# Side-chain replacements in a minibinder against ribosomal protein uL23

Target sequence: MRIERLYEVVRAPHISEKSTLAAEERNEVVFKVAVDARKAEIRQAVEQLFDVKVRDVRTVKMKGKRKRFGRLEGKRPDWKKAYVTLEEGNEIDFLGGAE

Starting binder sequence: GLEELEREADVFARRLDRAAEIIYENRKDKKLAAKLKHAYRKAMESFSEALRKLKEARAEKDPRRKQRIMDRIMKLYKRLDLILFALQQAAQ

The target was the large ribosomal subunit protein uL23 from Alkalilimnicola ehrlichii. Its site combined helical residues (I3, Y7, Q48, L49, F50), a stretch of strand and loop from V10 to I15, and a loop from I92 to G96. Much of this surface was nonpolar, with negative charges at D51 and D93.

The 92-residue binder addressed the site mainly through helix 3, while helix 2 lay against the target's D93 loop. All structures and binding effects described here were predicted by computation, and none was measured. Each step began from the best design so far and was compared with it.

## Step 1: A34W

With A34W, in binder helix 2, predicted affinity stayed about the same. The alanine had no steady partner, whereas the larger tryptophan reached target E99. That residue ended the target sequence and may have been too mobile to offer a useful surface. The replacement was not kept.

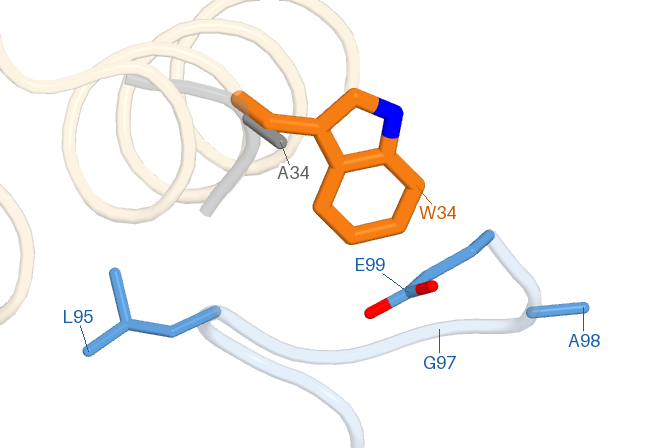
A34W near target L95, G97, A98 and E99, with the old side chain in gray, the new one in orange and target residues in blue. In every panel, a dashed line is a polar contact in that particular model; some don't hold up in repeat predictions, and the text doesn't count them.

## Step 2: K31Y and A39W

The helix 2 pair K31Y and A39W came out behind in the prediction and was dropped. Binder K31 had made no lasting contact, and A39 had only grazed target F94 and L95. The variant could not be placed reliably on the target. Tryptophan may have been too bulky at position 39, but neither replacement was tested alone.

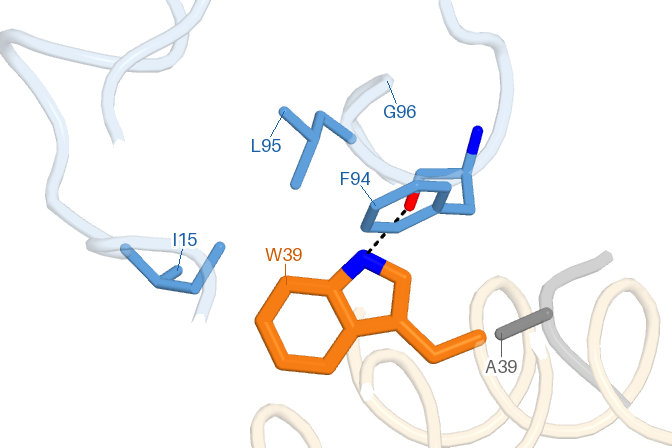
A39W beside target I15, F94, L95 and G96.

## Step 3: I83Y

I83Y, in helix 3, gave a far higher predicted affinity. Isoleucine had touched only target F94, while tyrosine lay against both F50 and F94. Its longer, flat side chain probably suited the space between the two phenylalanines.

Other contacts shifted too. Binder H38 gained a hydrogen bond to the target's D93 backbone, and binder M74 and K75 met target I3. K75 gave up its links to the target's Q48 backbone, L49 and D51. This variant became the best design so far.

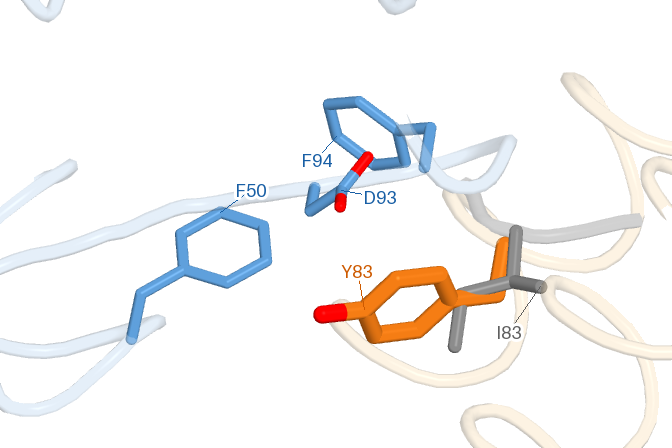
I83Y with target F50, D93 and F94.

## Step 4: H38Y and L82Q

Together, H38Y and L82Q came out far behind in the prediction. In helix 2, H38 had rested on target D93, L95 and G96; in helix 3, L82 had sat among target V10, A12, P13 and F50. No dependable model of the new complex emerged. Burying a polar glutamine among those nonpolar groups was a plausible cost, though the tyrosine may have contributed. Neither was retained.

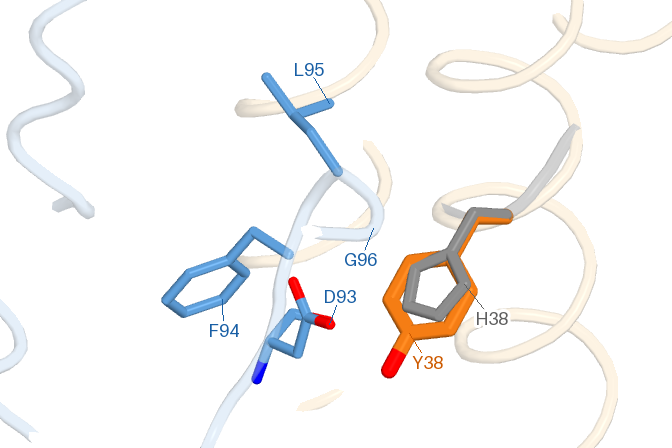
H38Y near target D93 to G96, with the variant overlaid on the earlier design's pose.

## Step 5: A39W and K42A

Predicted affinity was far lower with A39W and K42A, and both were discarded. The original helix 2 residues had only brushed the target, A39 at target F94 and L95, and K42 at target D93. As in step 2, a variant containing W39 had no clear binding position. This suggested crowding, without separating it from the loss of the lysine.

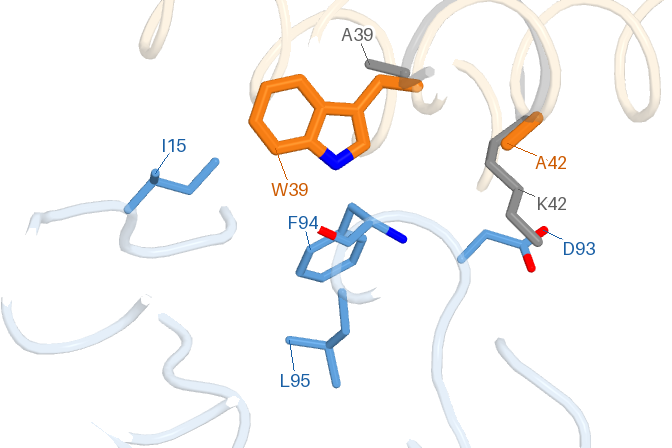
A39W and K42A with target I15, D93, F94 and L95.

## Step 6: R79W

On its own, R79W in helix 3 put the design far behind in the prediction. Arginine had done three jobs on the target: hydrogen bonding to the L49 backbone, lying against F50 and forming a salt bridge with D51. Tryptophan had no charge to pair with the aspartate, a likely handicap, although the model was too uncertain to show its contacts. R79 stayed.

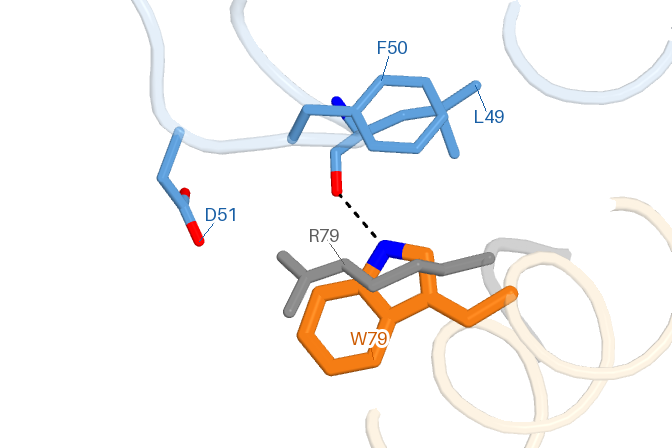
R79W beside target L49, F50 and D51.

## Step 7: K78D and R79W

Combining K78D with R79W also left predicted affinity far lower. Binder K78 had stretched across target Y7 and L49 and donated hydrogen bonds to the backbone of Y7 and V10, a role unsuited to a short, negative aspartate. The variant had no trustworthy placement and was rejected. Because R79W alone had already cost so much, the effect of K78D remained unknown.

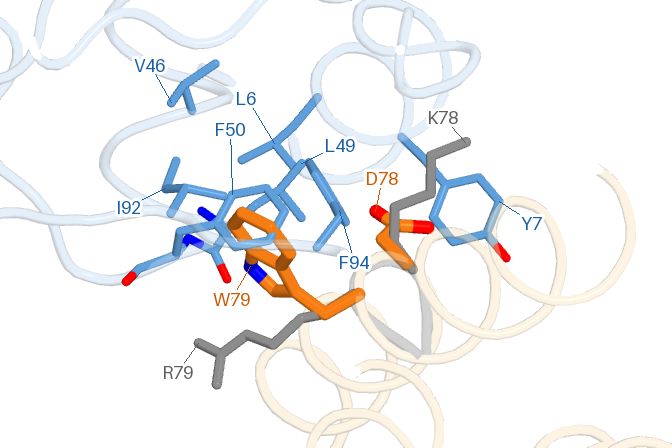
K78D and R79W, overlaid on the earlier design's pose, near target Y7, L49 and F50.

## Step 8: D62S and K75T

The variant carrying D62S and K75T came out ahead in the prediction. Position 62, in a binder loop, had no steady target contact before or after. In helix 3, K75 had touched target I3 and Q48 and hydrogen bonded to the latter; threonine instead rested against Q48 and L49. Binder K78 lost its bond to the target's Y7 backbone.

A compact side chain may have fitted better beside the target helix, but the loop replacement could also have mattered. Both were carried forward.

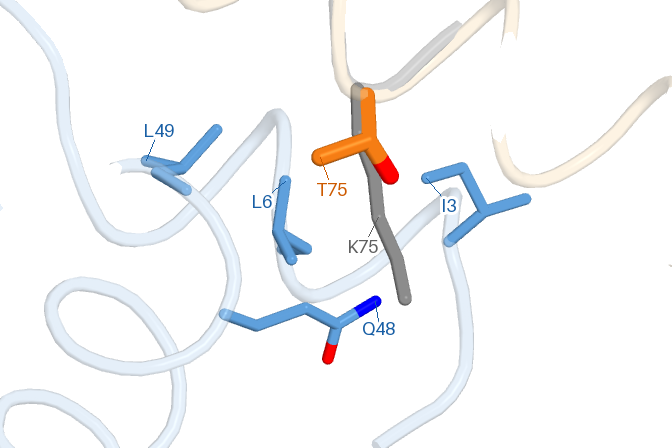
K75T among target I3, L6, Q48 and L49.

## Step 9: R79M

R79M made predicted affinity far lower and was set aside. Methionine touched target L49 but reproduced none of arginine's backbone hydrogen bond, F50 contact or D51 salt bridge. Binder R72 also lost its salt bridge to target D51, and binder Y83 parted from target F50. A new bond from binder Q89 to the target's I15 backbone did not compensate. Length and flexibility were apparently insufficient without arginine's charged tip.

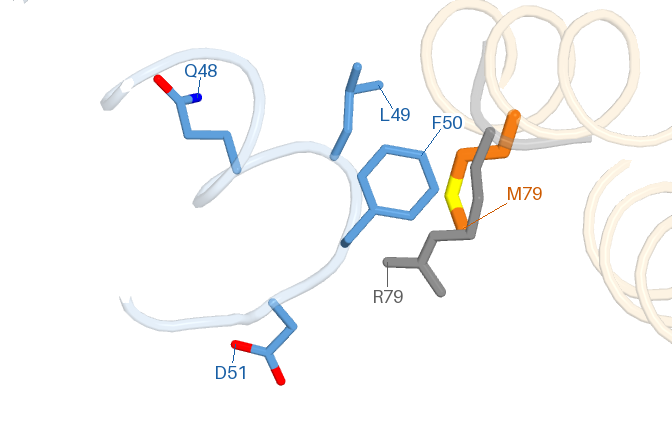
R79M with target Q48, L49, F50 and D51.

## Step 10: Y83V and F85I

With Y83V and F85I in helix 3, the design fell far behind in the prediction. V83 retained target F94 but no longer reached F50, and I85 retained target P13 but lost A12. Binder H38, K78 and Q89 gained hydrogen bonds, which seemingly could not offset the thinner packing. Step 3 made the missing tyrosine a reasonable suspect, though both new residues were beta-branched, a shape that helices tend to disfavor. Neither was kept.

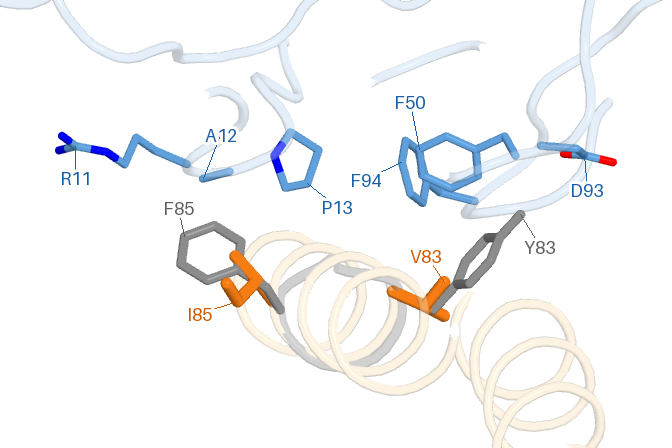
Y83V and F85I near target A12, P13, F50 and F94.

## Step 11: R72K and L82H

Far lower predicted affinity followed R72K and L82H, both in helix 3, and the pair was abandoned. R72 had formed a salt bridge with target D51, and L82 had occupied the target's nonpolar patch around V10 and F50. The new contacts could not be assigned with confidence. Lysine preserved the charge, so a polar residue at position 82 was the likelier problem, echoing step 4 without proving it.

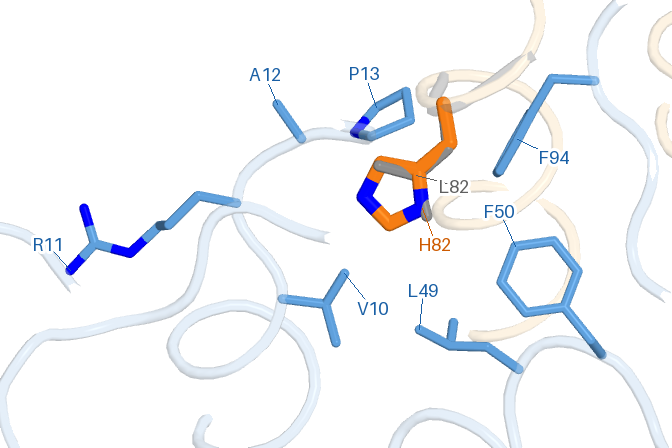
L82H, superimposed on the earlier design's pose, among target V10, A12, P13 and F50.

## Step 12: K35I and R79V

K35I and R79V came out far behind in the prediction. Position 35, in helix 2, touched target L95 with either side chain. V79 reached only target L49, and both binder salt bridges to target D51 disappeared, although binder K78 regained its bond to the target's Y7 backbone. The resemblance to step 9 pointed to the loss of arginine. The best design so far was unchanged.

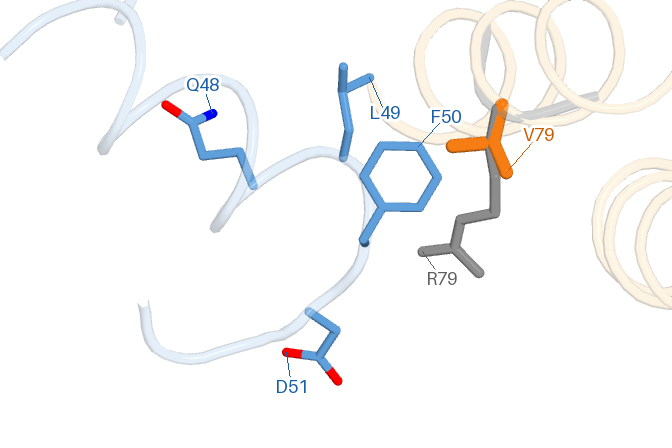
R79V beside target Q48, L49, F50 and D51.

## Step 13: L80T and F85M

Predicted affinity was higher with L80T and F85M in helix 3. Neither residue at position 80 made steady contact with the target, and methionine covered target A12 and P13 as phenylalanine had. Binder Q89 gained hydrogen bonds to the target backbone at P13 and I15, while binder L82 lost touch with P13.

The flexible methionine may have let the end of the helix settle differently, though an indirect effect of T80 was also possible. Both joined the best design so far.

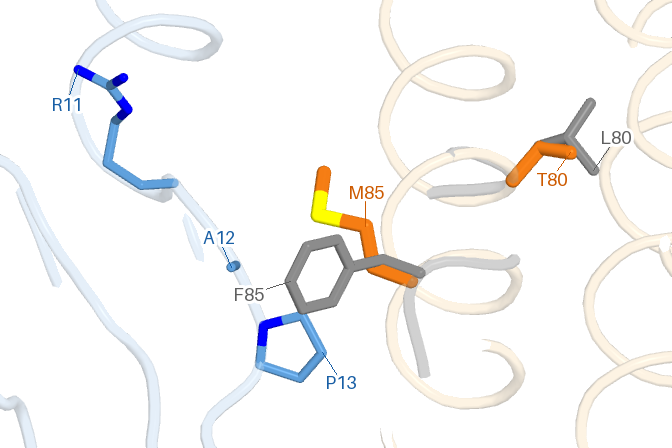
L80T and F85M with target R11, A12 and P13.

## Step 14: E56A and Q88R

E56A in helix 2 and Q88R in helix 3 finished about level in the prediction. Neither position engaged the target steadily, before or after. The pair made the binder more positive, but charge added away from the contacts seemed to matter little. It was not adopted.

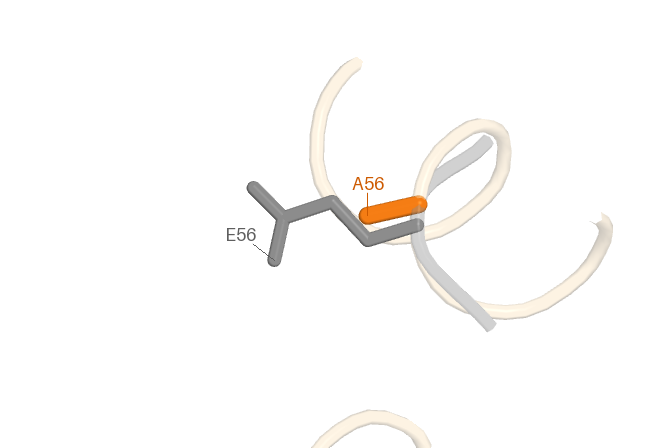
E56A, with no target residue near enough to be drawn.

## Step 15: R79M and A86W

Pairing R79M with A86W gave a far lower predicted affinity, and neither went forward. The small A86 in helix 3 had fitted against target I15 and F94, while R79 had held target L49, F50 and D51. The variant's binding geometry was unresolved. Tryptophan may have overfilled the space, but R79M had caused a large drop by itself in step 9.

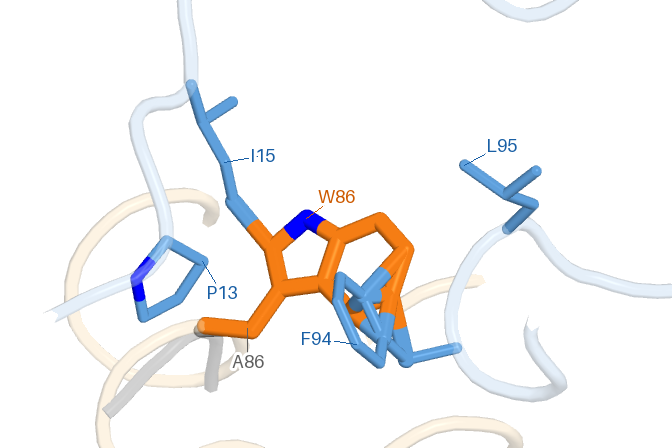
A86W among target P13, I15, F94 and L95.

## Step 16: H38W

H38W left predicted affinity essentially unchanged. Like histidine, tryptophan hydrogen bonded to the target's D93 backbone and lay along D93, L95 and G96. Both side chains offer a flat ring with an NH donor, which probably explained the even exchange. The binder kept H38.

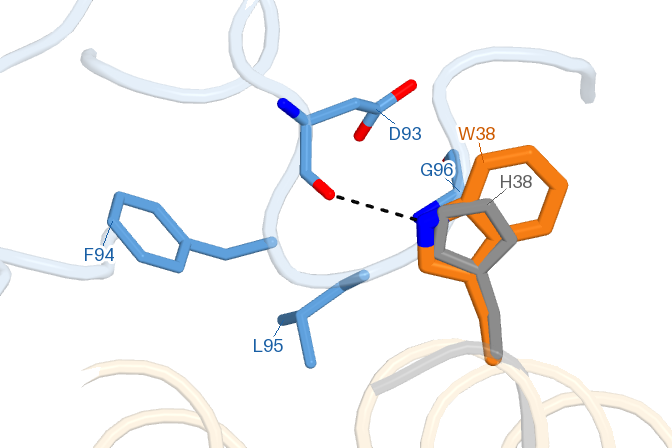
H38W alongside target D93, F94, L95 and G96.

## Step 17: K42R and A86V

The combination of K42R and A86V came out behind in the prediction. R42 turned a glancing contact with target D93 into a salt bridge, and V86 added target P13 and L95 to I15 and F94. Binder H38 gained a bond to target D93, while binder Q89 lost its bond to the target's I15 backbone.

These mostly added contacts did not explain the decline, although valine may have wedged the helix outward. The pair was dropped.

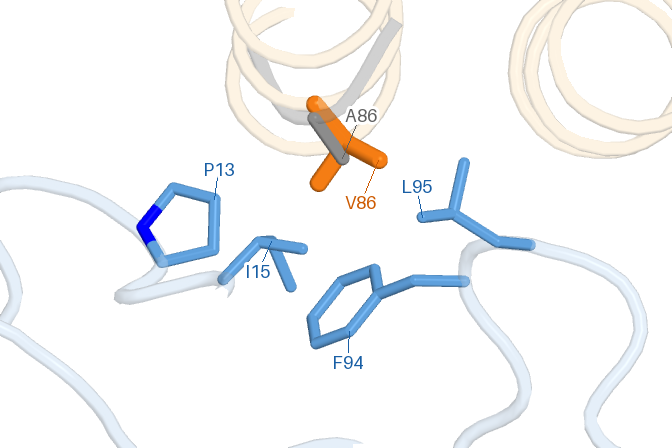
A86V with target P13, I15, F94 and L95.

## Step 18: L82I

L82I roughly tied with the best design so far in the prediction. Leucine had touched target V10, A12 and F50; isoleucine touched P13, F50 and F94. Binder A86 and Q89 also picked up target P13. The patch seemed to accept either shape of a similarly sized nonpolar side chain, and L82 remained.

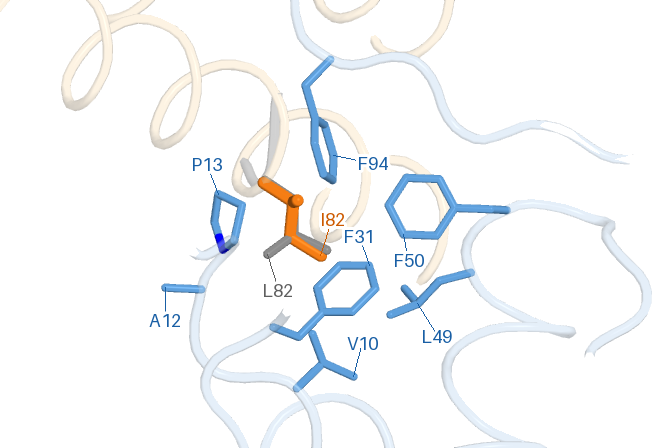
L82I among target V10, A12, P13, F50 and F94.

## Step 19: K78A and A86D

With K78A and A86D, predicted affinity was far lower. K78 had lain against target Y7 and L49 and bonded to the V10 backbone, and A86 had faced target I15 and F94. No convincing bound arrangement was found. Removing the lysine's reach and burying an aspartate's charge were both plausible costs, and this step could not separate them. Neither replacement was kept.

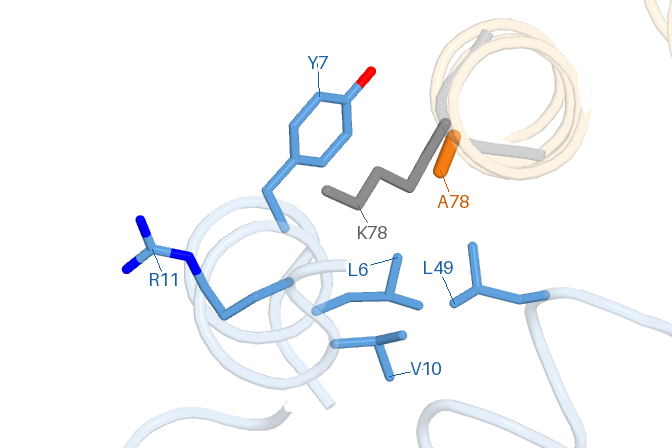
K78A near target Y7, V10 and L49, with the variant placed on the earlier design's pose.

## The overall best design

The best design came from step 13 and carried D62S, K75T, L80T, I83Y and F85M. Its predicted affinity was far higher than that of the starting binder, and its interface was modelled with confidence.

Final binder sequence: GLEELEREADVFARRLDRAAEIIYENRKDKKLAAKLKHAYRKAMESFSEALRKLKEARAEKSPRRKQRIMDRIMTLYKRTDLYLMALQQAAQ

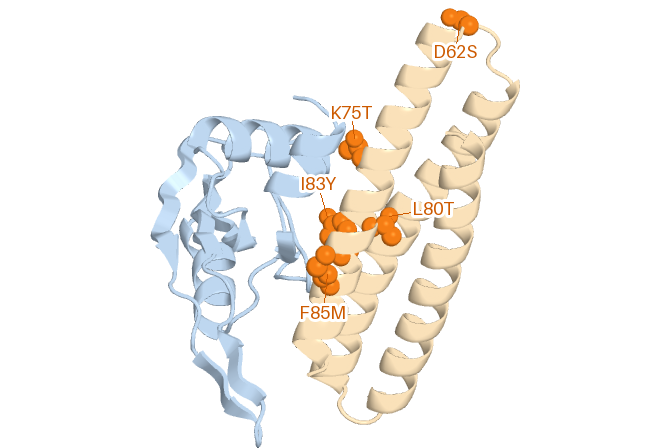
The final complex, with the target in pale blue, the binder in pale orange and side chains that differ from the start as orange spheres.

## What this target wants from a binder

The predictions favored an interface carried by binder helix 3, with a nonpolar center and polar anchors around it. The clearest evidence supported tyrosine at position 83, spanning target F50 and F94, and arginine at 79, engaging the target's L49 backbone, F50 and D51. Every variant lacking that arginine fell far behind.

Leucine or isoleucine suited binder position 82, and histidine or tryptophan suited position 38 on helix 2. Evidence from paired replacements, and therefore less certain, favored threonine at 75, lysine at 78, methionine at 85 and alanine at 86. In the best model, binder R72 added a salt bridge to target D51, and binder Q89 bonded to the target backbone at P13 and I15.

The predictions disfavored variants with polar residues at binder position 82, larger or charged residues at 86, or tryptophan at 39, although each was tried only alongside another replacement. Extra contacts alone did not ensure higher predicted affinity: the favored designs covered the target's nonpolar surface while keeping the arginine anchor in place.